# Fitting an antibody to a head-tail adaptor protein

This site on the head-tail adaptor protein from Actinomycetes posed a mixed chemical problem. Hydrophobic side chains lay among charged residues and exposed backbone, so a binder had to cover the former while replacing the hydrogen bonds that water made with the latter.

Target sequence: MDIAHLLNRVLEVWRTVRSPDGGGGWETALVRQADVFAKVDQPSAAEQLLAQQGGAEHTHSVYLLPGADVRRGDELRGGSQTFRVVSVVEPSAPVYRKAECHLVEKEGA

Starting antibody Fv: VH: EVQLLESGGGLVQPGGSLRLSCAASGFTFSSYGMSWVRQAPGKGLEWVSAIYLDGSRTYYADSVKGRFTISRDNSKNTLYLQMNSLRAEDTAVYYCVKASEDDESPLPFNFDSWGRGTTVTVSS VL: QSVLTQPPSVSEAPGQRVTIACSGSSSLLGKSLVSWYQQLPGKAPTLLIYYNNQRASGVSDRFSGSKSGTSASLAISGLQSEDEADYYCAALDLTRRVYVFGGGTKVTVL

All structures and binding effects here were computed and would need experimental confirmation. Antibody residues carry HC (heavy chain) or LC (light chain) and are numbered sequentially along each chain; unprefixed residues belong to the target. Each variant was compared with its parent, the best design up to that point.

## HC glutamate 104 to proline, LC leucine 33 to tyrosine

This pair came out far behind in the prediction. In the parent, HC Glu104 in CDR-H3 hydrogen-bonded to Ser80, and LC Leu33 in CDR-L1 rested against Phe37. The variant could not be placed reliably. Proline may have constrained the loop, or tyrosine may have crowded Phe37.

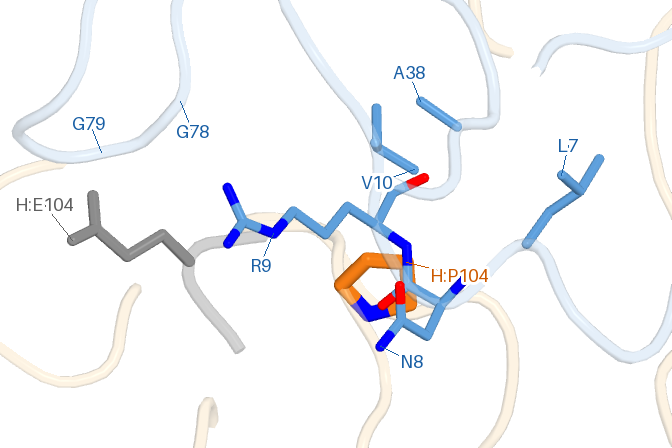
HC glutamate 104 to proline is overlaid on the parent's pose near Asn8, Arg9 and Gly79, with the old side chain gray, the new one orange and target residues blue. Here and below, any dashes link polar atoms that lie close in one sampled model; the discussion ignores those that don't recur across predictions.

## HC tyrosine 52 to leucine, HC arginine 57 to lysine

Predicted binding was much weaker with these CDR-H2 substitutions. HC Tyr52 had lain against Gly79, while HC Arg57 bonded to that glycine's backbone and formed a salt bridge with Glu12. No dependable pose emerged. Glycine leaves the backbone exposed, and leucine may have covered it less well than a flat ring.

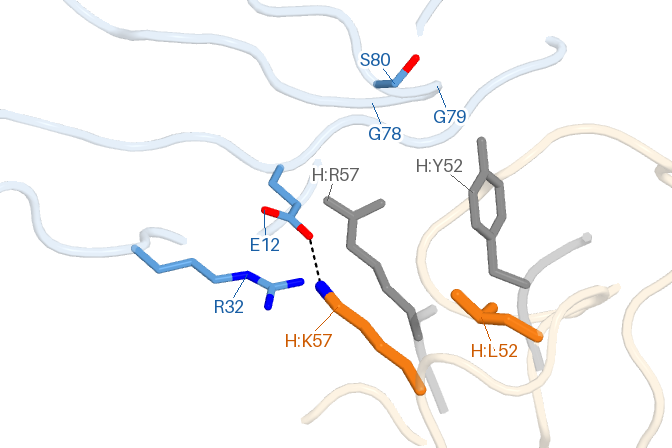
HC tyrosine 52 to leucine and HC arginine 57 to lysine are shown with Glu12 and Gly79.

## HC tyrosine 52 to asparagine, HC aspartate 103 to glutamine, LC leucine 33 to methionine

The variant was a poorer predicted binder. HC Asn52 made no lasting contact in place of the ring on Gly79. HC Gln103 in CDR-H3 touched Asn8 and Arg9 but lacked the aspartate's hydrogen bond to Asn8. LC Met33 kept Phe37 and reached Ala4, and HC Pro106 picked up Glu12, but this extra packing apparently did not repay the losses.

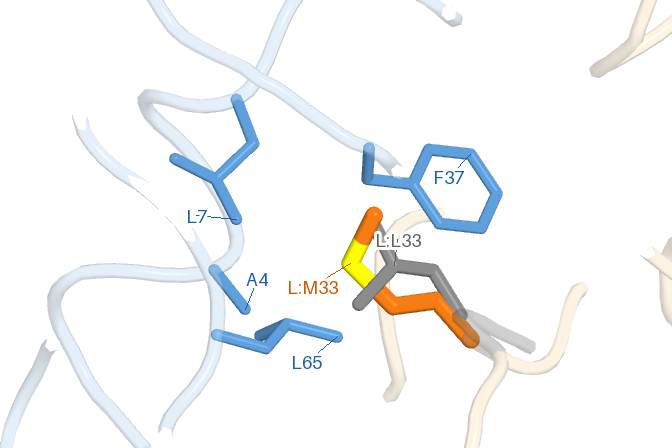
LC leucine 33 to methionine is shown with Ala4 and Phe37.

## HC serine 105 to histidine, LC serine 32 to phenylalanine, LC leucine 94 to glutamate

Together these were predicted to be severely damaging, and the pose became uncertain. HC Ser105 in CDR-H3 had bonded to the Val10 backbone, and LC Ser32 in CDR-L1 had grazed Phe37; rings may have been too bulky at either spot. LC Leu94 in CDR-L3 had packed against Phe37 and Asp35, where a glutamate would risk repulsion.

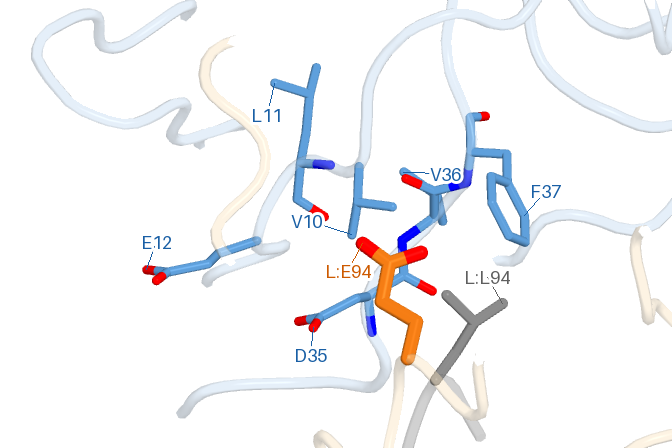
LC leucine 94 to glutamate is overlaid on the parent's pose beside Asp35 and Phe37.

## HC serine 105 to valine, LC lysine 31 to histidine

These substitutions were expected to reduce affinity sharply, and no trustworthy complex was obtained. LC Lys31 in CDR-L1 had only brushed Phe37 and Leu65. HC Ser105 was the likelier source of trouble, since it sat against Arg9 and Val10 and valine has no hydroxyl to offer the backbone there.

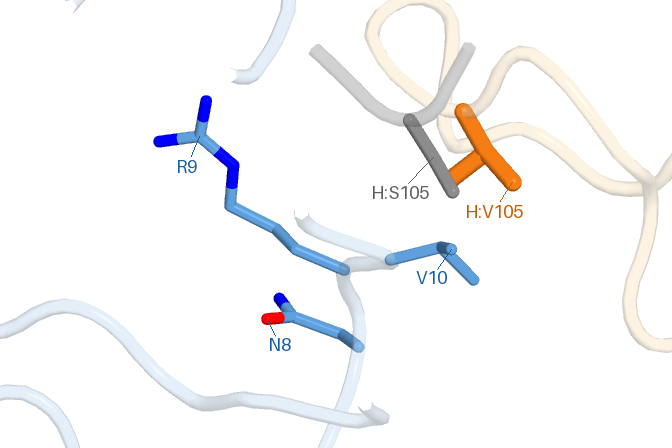
HC serine 105 to valine is shown with Asn8, Arg9 and Val10.

## HC glutamate 101 to aspartate, HC phenylalanine 109 to tyrosine

This CDR-H3 variant fell far behind in the prediction, with its placement unresolved. HC Glu101 had scarcely reached Asn8, whereas HC Phe109 nestled among Asn8, Arg9, Val10 and Phe37. A hydroxyl added in that setting may have found neither room nor a partner.

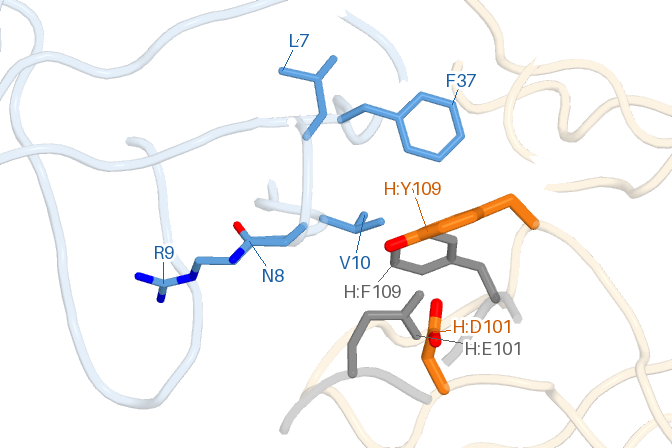
HC phenylalanine 109 to tyrosine and HC glutamate 101 to aspartate are shown with Asn8, Val10 and Phe37.

## HC glutamate 101 to glutamine, LC threonine 95 to tryptophan

Predicted binding was stronger, and this variant became the parent. HC Gln101 stayed at the margin of Asn8. In CDR-L3, LC Thr95 had grazed Ala34, but LC Trp95 lay across Gln33 and Ala34 and bonded through its backbone to Arg32. That broader coverage plausibly helped, although the substitutions were not tested apart. Elsewhere, HC Glu104 gained a backbone bond to Gly79 and HC Arg57 lost its salt bridge.

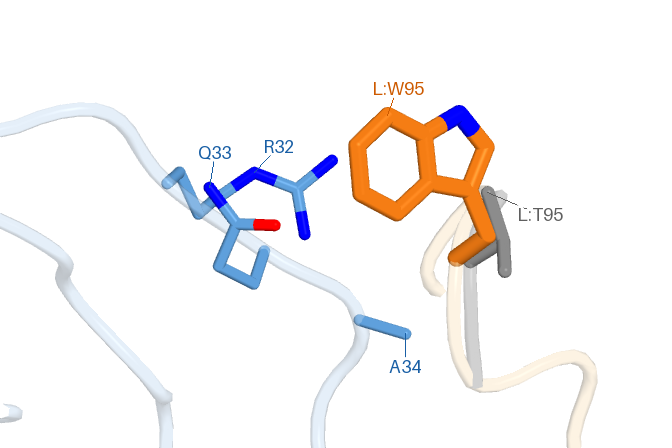
LC threonine 95 to tryptophan is shown with Arg32, Gln33 and Ala34.

## HC serine 105 to isoleucine, HC leucine 107 to isoleucine

This CDR-H3 pair made a far poorer predicted binder. HC Ile105 packed against Asn8 and Val10 but lost the serine's hydrogen bond, and HC Ile107 gave up a faint contact with Asp35. Contacts with Gly79 from HC Tyr52, HC Arg57 and HC Glu104 also vanished, suggesting that the branched side chains had shifted the heavy-chain loops.

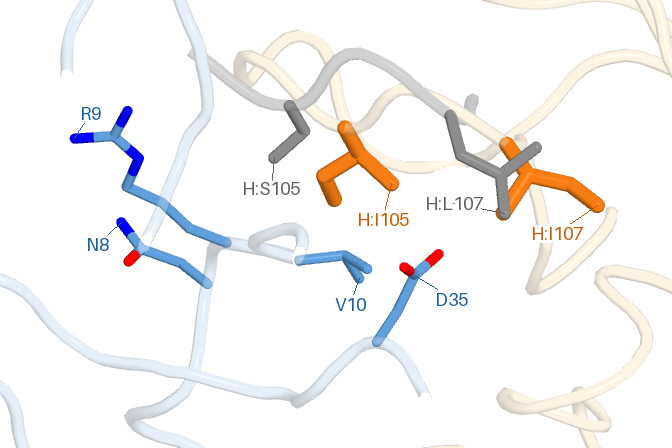
HC serine 105 to isoleucine and HC leucine 107 to isoleucine are shown with Asn8, Val10 and Asp35.

## LC serine 32 to phenylalanine, LC leucine 33 to tryptophan

The prediction put this CDR-L1 variant far behind, without a credible pose. LC Ser32 had skimmed Phe37, and LC Leu33 had fitted among Ala4, Phe37 and Leu65. Adjacent large rings probably overfilled that space.

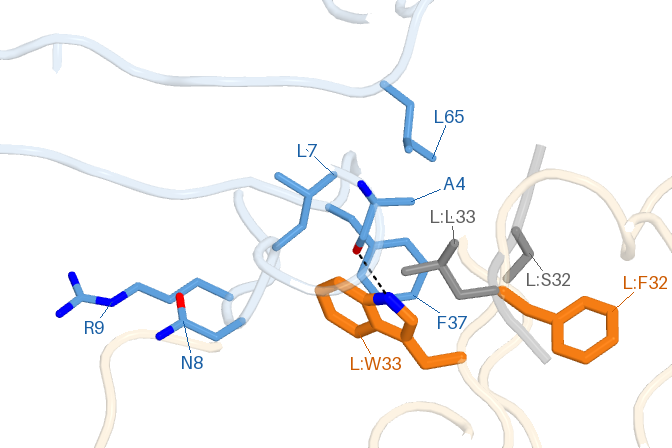
LC leucine 33 to tryptophan and LC serine 32 to phenylalanine are shown with Ala4, Phe37 and Leu65.

## HC arginine 57 to leucine, LC lysine 31 to arginine

Predicted binding was again much weaker, and the antibody could not be positioned with confidence. LC Lys31 had been peripheral, near Phe37 and Leu65. HC Arg57 had hydrogen-bonded to the Gly79 backbone, which a leucine side chain cannot do, making that the more plausible cause.

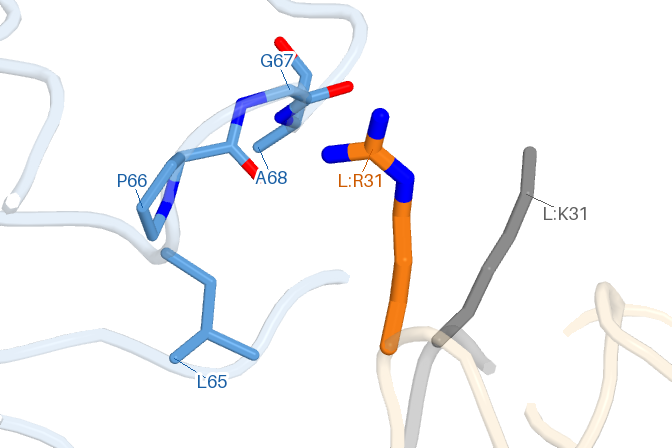
LC lysine 31 to arginine is overlaid on the parent's pose near Leu65 and Pro66.

## HC glutamate 104 to serine, HC proline 106 to aspartate, LC tyrosine 51 to arginine

This combination came out ahead in the prediction and was carried forward. HC Ser104 exchanged the glutamate's bonds to Gly79 and Ser80 for bonds to the Asn8 backbone. HC Asp106 kept the proline's packing on Gly78 and added a bond to the Gly79 backbone. It lay near the like-charged Glu12, but HC Arg57 regained its salt bridge there. In CDR-L2, LC Arg51 bonded to the backbone of His5, where tyrosine had used that of Leu7. Better pairing of CDR-H3 with exposed backbone may explain the gain, though no substitution was isolated.

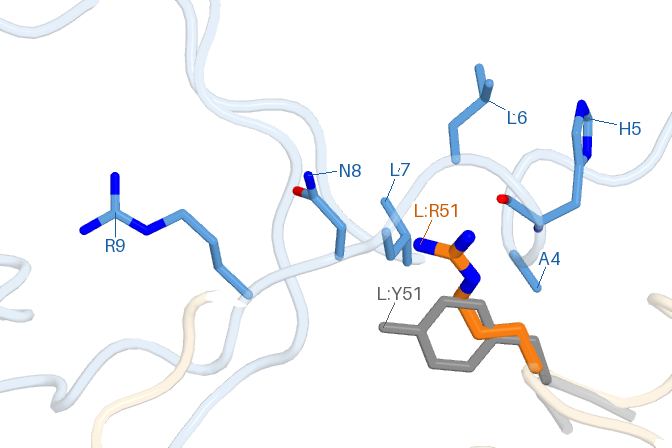
LC tyrosine 51 to arginine is shown with His5, Leu7 and Asn8.

## LC leucine 92 to phenylalanine, LC leucine 94 to glutamate

These CDR-L3 substitutions were expected to reduce affinity greatly and left no reliable pose. LC Leu92 had covered Val10 and Phe37, and LC Leu94 had packed against Asp35 and Phe37. Phenylalanine may have been too large, while glutamate again risked putting acid against acid.

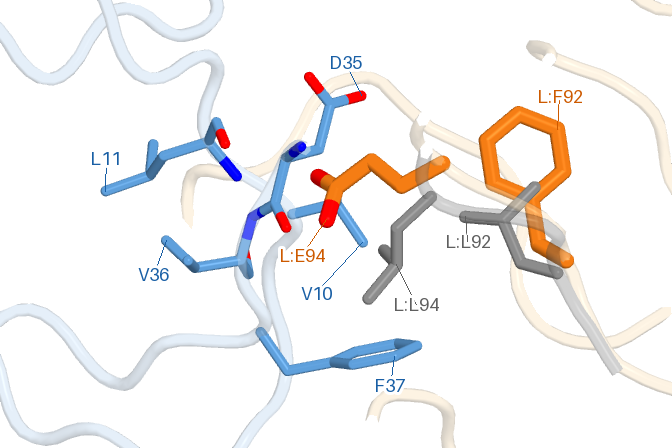
LC leucine 94 to glutamate and LC leucine 92 to phenylalanine are overlaid on the parent's pose near Val10, Asp35 and Phe37.

## HC aspartate 106 to proline, LC arginine 51 to tyrosine, LC tryptophan 95 to threonine

Restoring these starting residues was predicted to be highly damaging. HC Pro106 lost the bond to Gly79, LC Tyr51 touched His5 without bonding to it, and LC Thr95 merely grazed Ala34. The unchanged HC Ser104 and HC Arg57 also lost their bonds to the target backbone, suggesting that these contacts depended on one another.

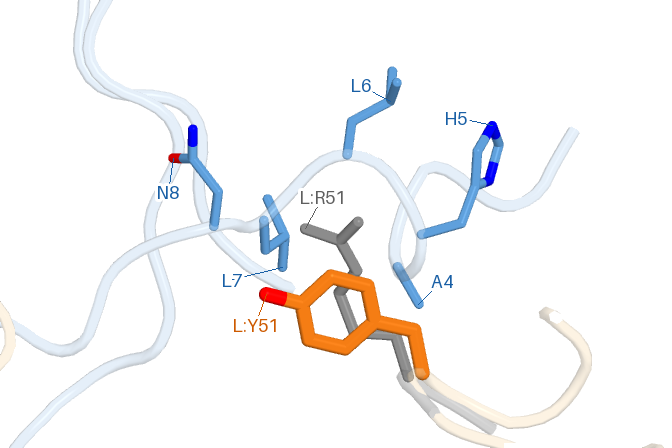
LC arginine 51 to tyrosine is shown with His5 and Asn8.

## HC arginine 57 to lysine, LC arginine 51 to threonine

This variant was a better predicted binder and replaced the parent. HC Lys57 kept the bond to Gly79 but not the salt bridge with Glu12. LC Thr51 packed against the helical Ala4 and His5, giving up arginine's hydrogen bond, and LC Trp95 added packing on Arg32. The contacts did not clearly explain the gain. Lysine's acceptance here pointed to HC Leu52 as the earlier CDR-H2 liability, although the parents differed.

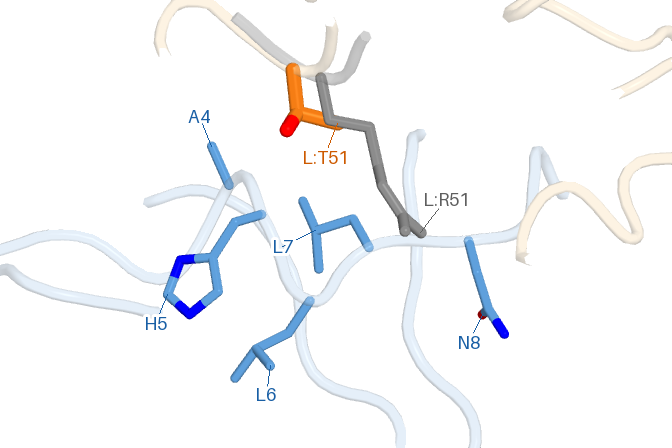
LC arginine 51 to threonine is shown with Ala4 and His5.

## What the target wants from a binder

That last variant was the best overall, with a confidently modelled interface and far stronger predicted binding than the start. It carried the substitutions HC Lys57, HC Gln101, HC Ser104, HC Asp106, LC Thr51 and LC Trp95.

Final design: VH: EVQLLESGGGLVQPGGSLRLSCAASGFTFSSYGMSWVRQAPGKGLEWVSAIYLDGSKTYYADSVKGRFTISRDNSKNTLYLQMNSLRAEDTAVYYCVKASQDDSSDLPFNFDSWGRGTTVTVSS VL: QSVLTQPPSVSEAPGQRVTIACSGSSSLLGKSLVSWYQQLPGKAPTLLIYTNNQRASGVSDRFSGSKSGTSASLAISGLQSEDEADYYCAALDLWRRVYVFGGGTKVTVL

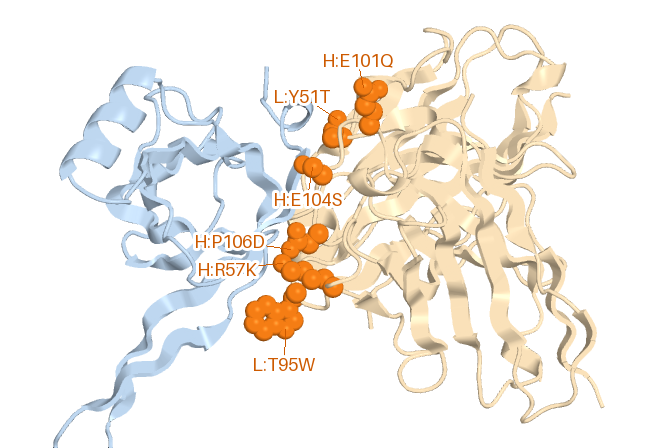
The final complex is shown with the target pale blue, the antibody pale orange and the side chains that differ from the start as orange spheres.

The predictions favored hydrophobic cover around Val10 and Phe37, supplied by HC Phe109, LC Leu33, LC Leu92 and LC Leu94, with the broad ring of LC Trp95 over Arg32 to Ala34. They also favored small polar residues at HC 104 to 106, pairing with the backbone of Asn8, Val10 and Gly79. Gly79 was best served by a ring at HC 52 and a basic hydrogen-bond donor at HC 57. Threonine sufficed at LC 51, and LC Arg97 paired with Glu12 and Asp35.

The predictions argued against replacing HC Ser105 with anything bulkier, enlarging the side chains around Phe37, putting proline at HC 104, or placing an acid at LC 94 beside Asp35. Because substitutions always came in groups, each of these preferences remained an inference.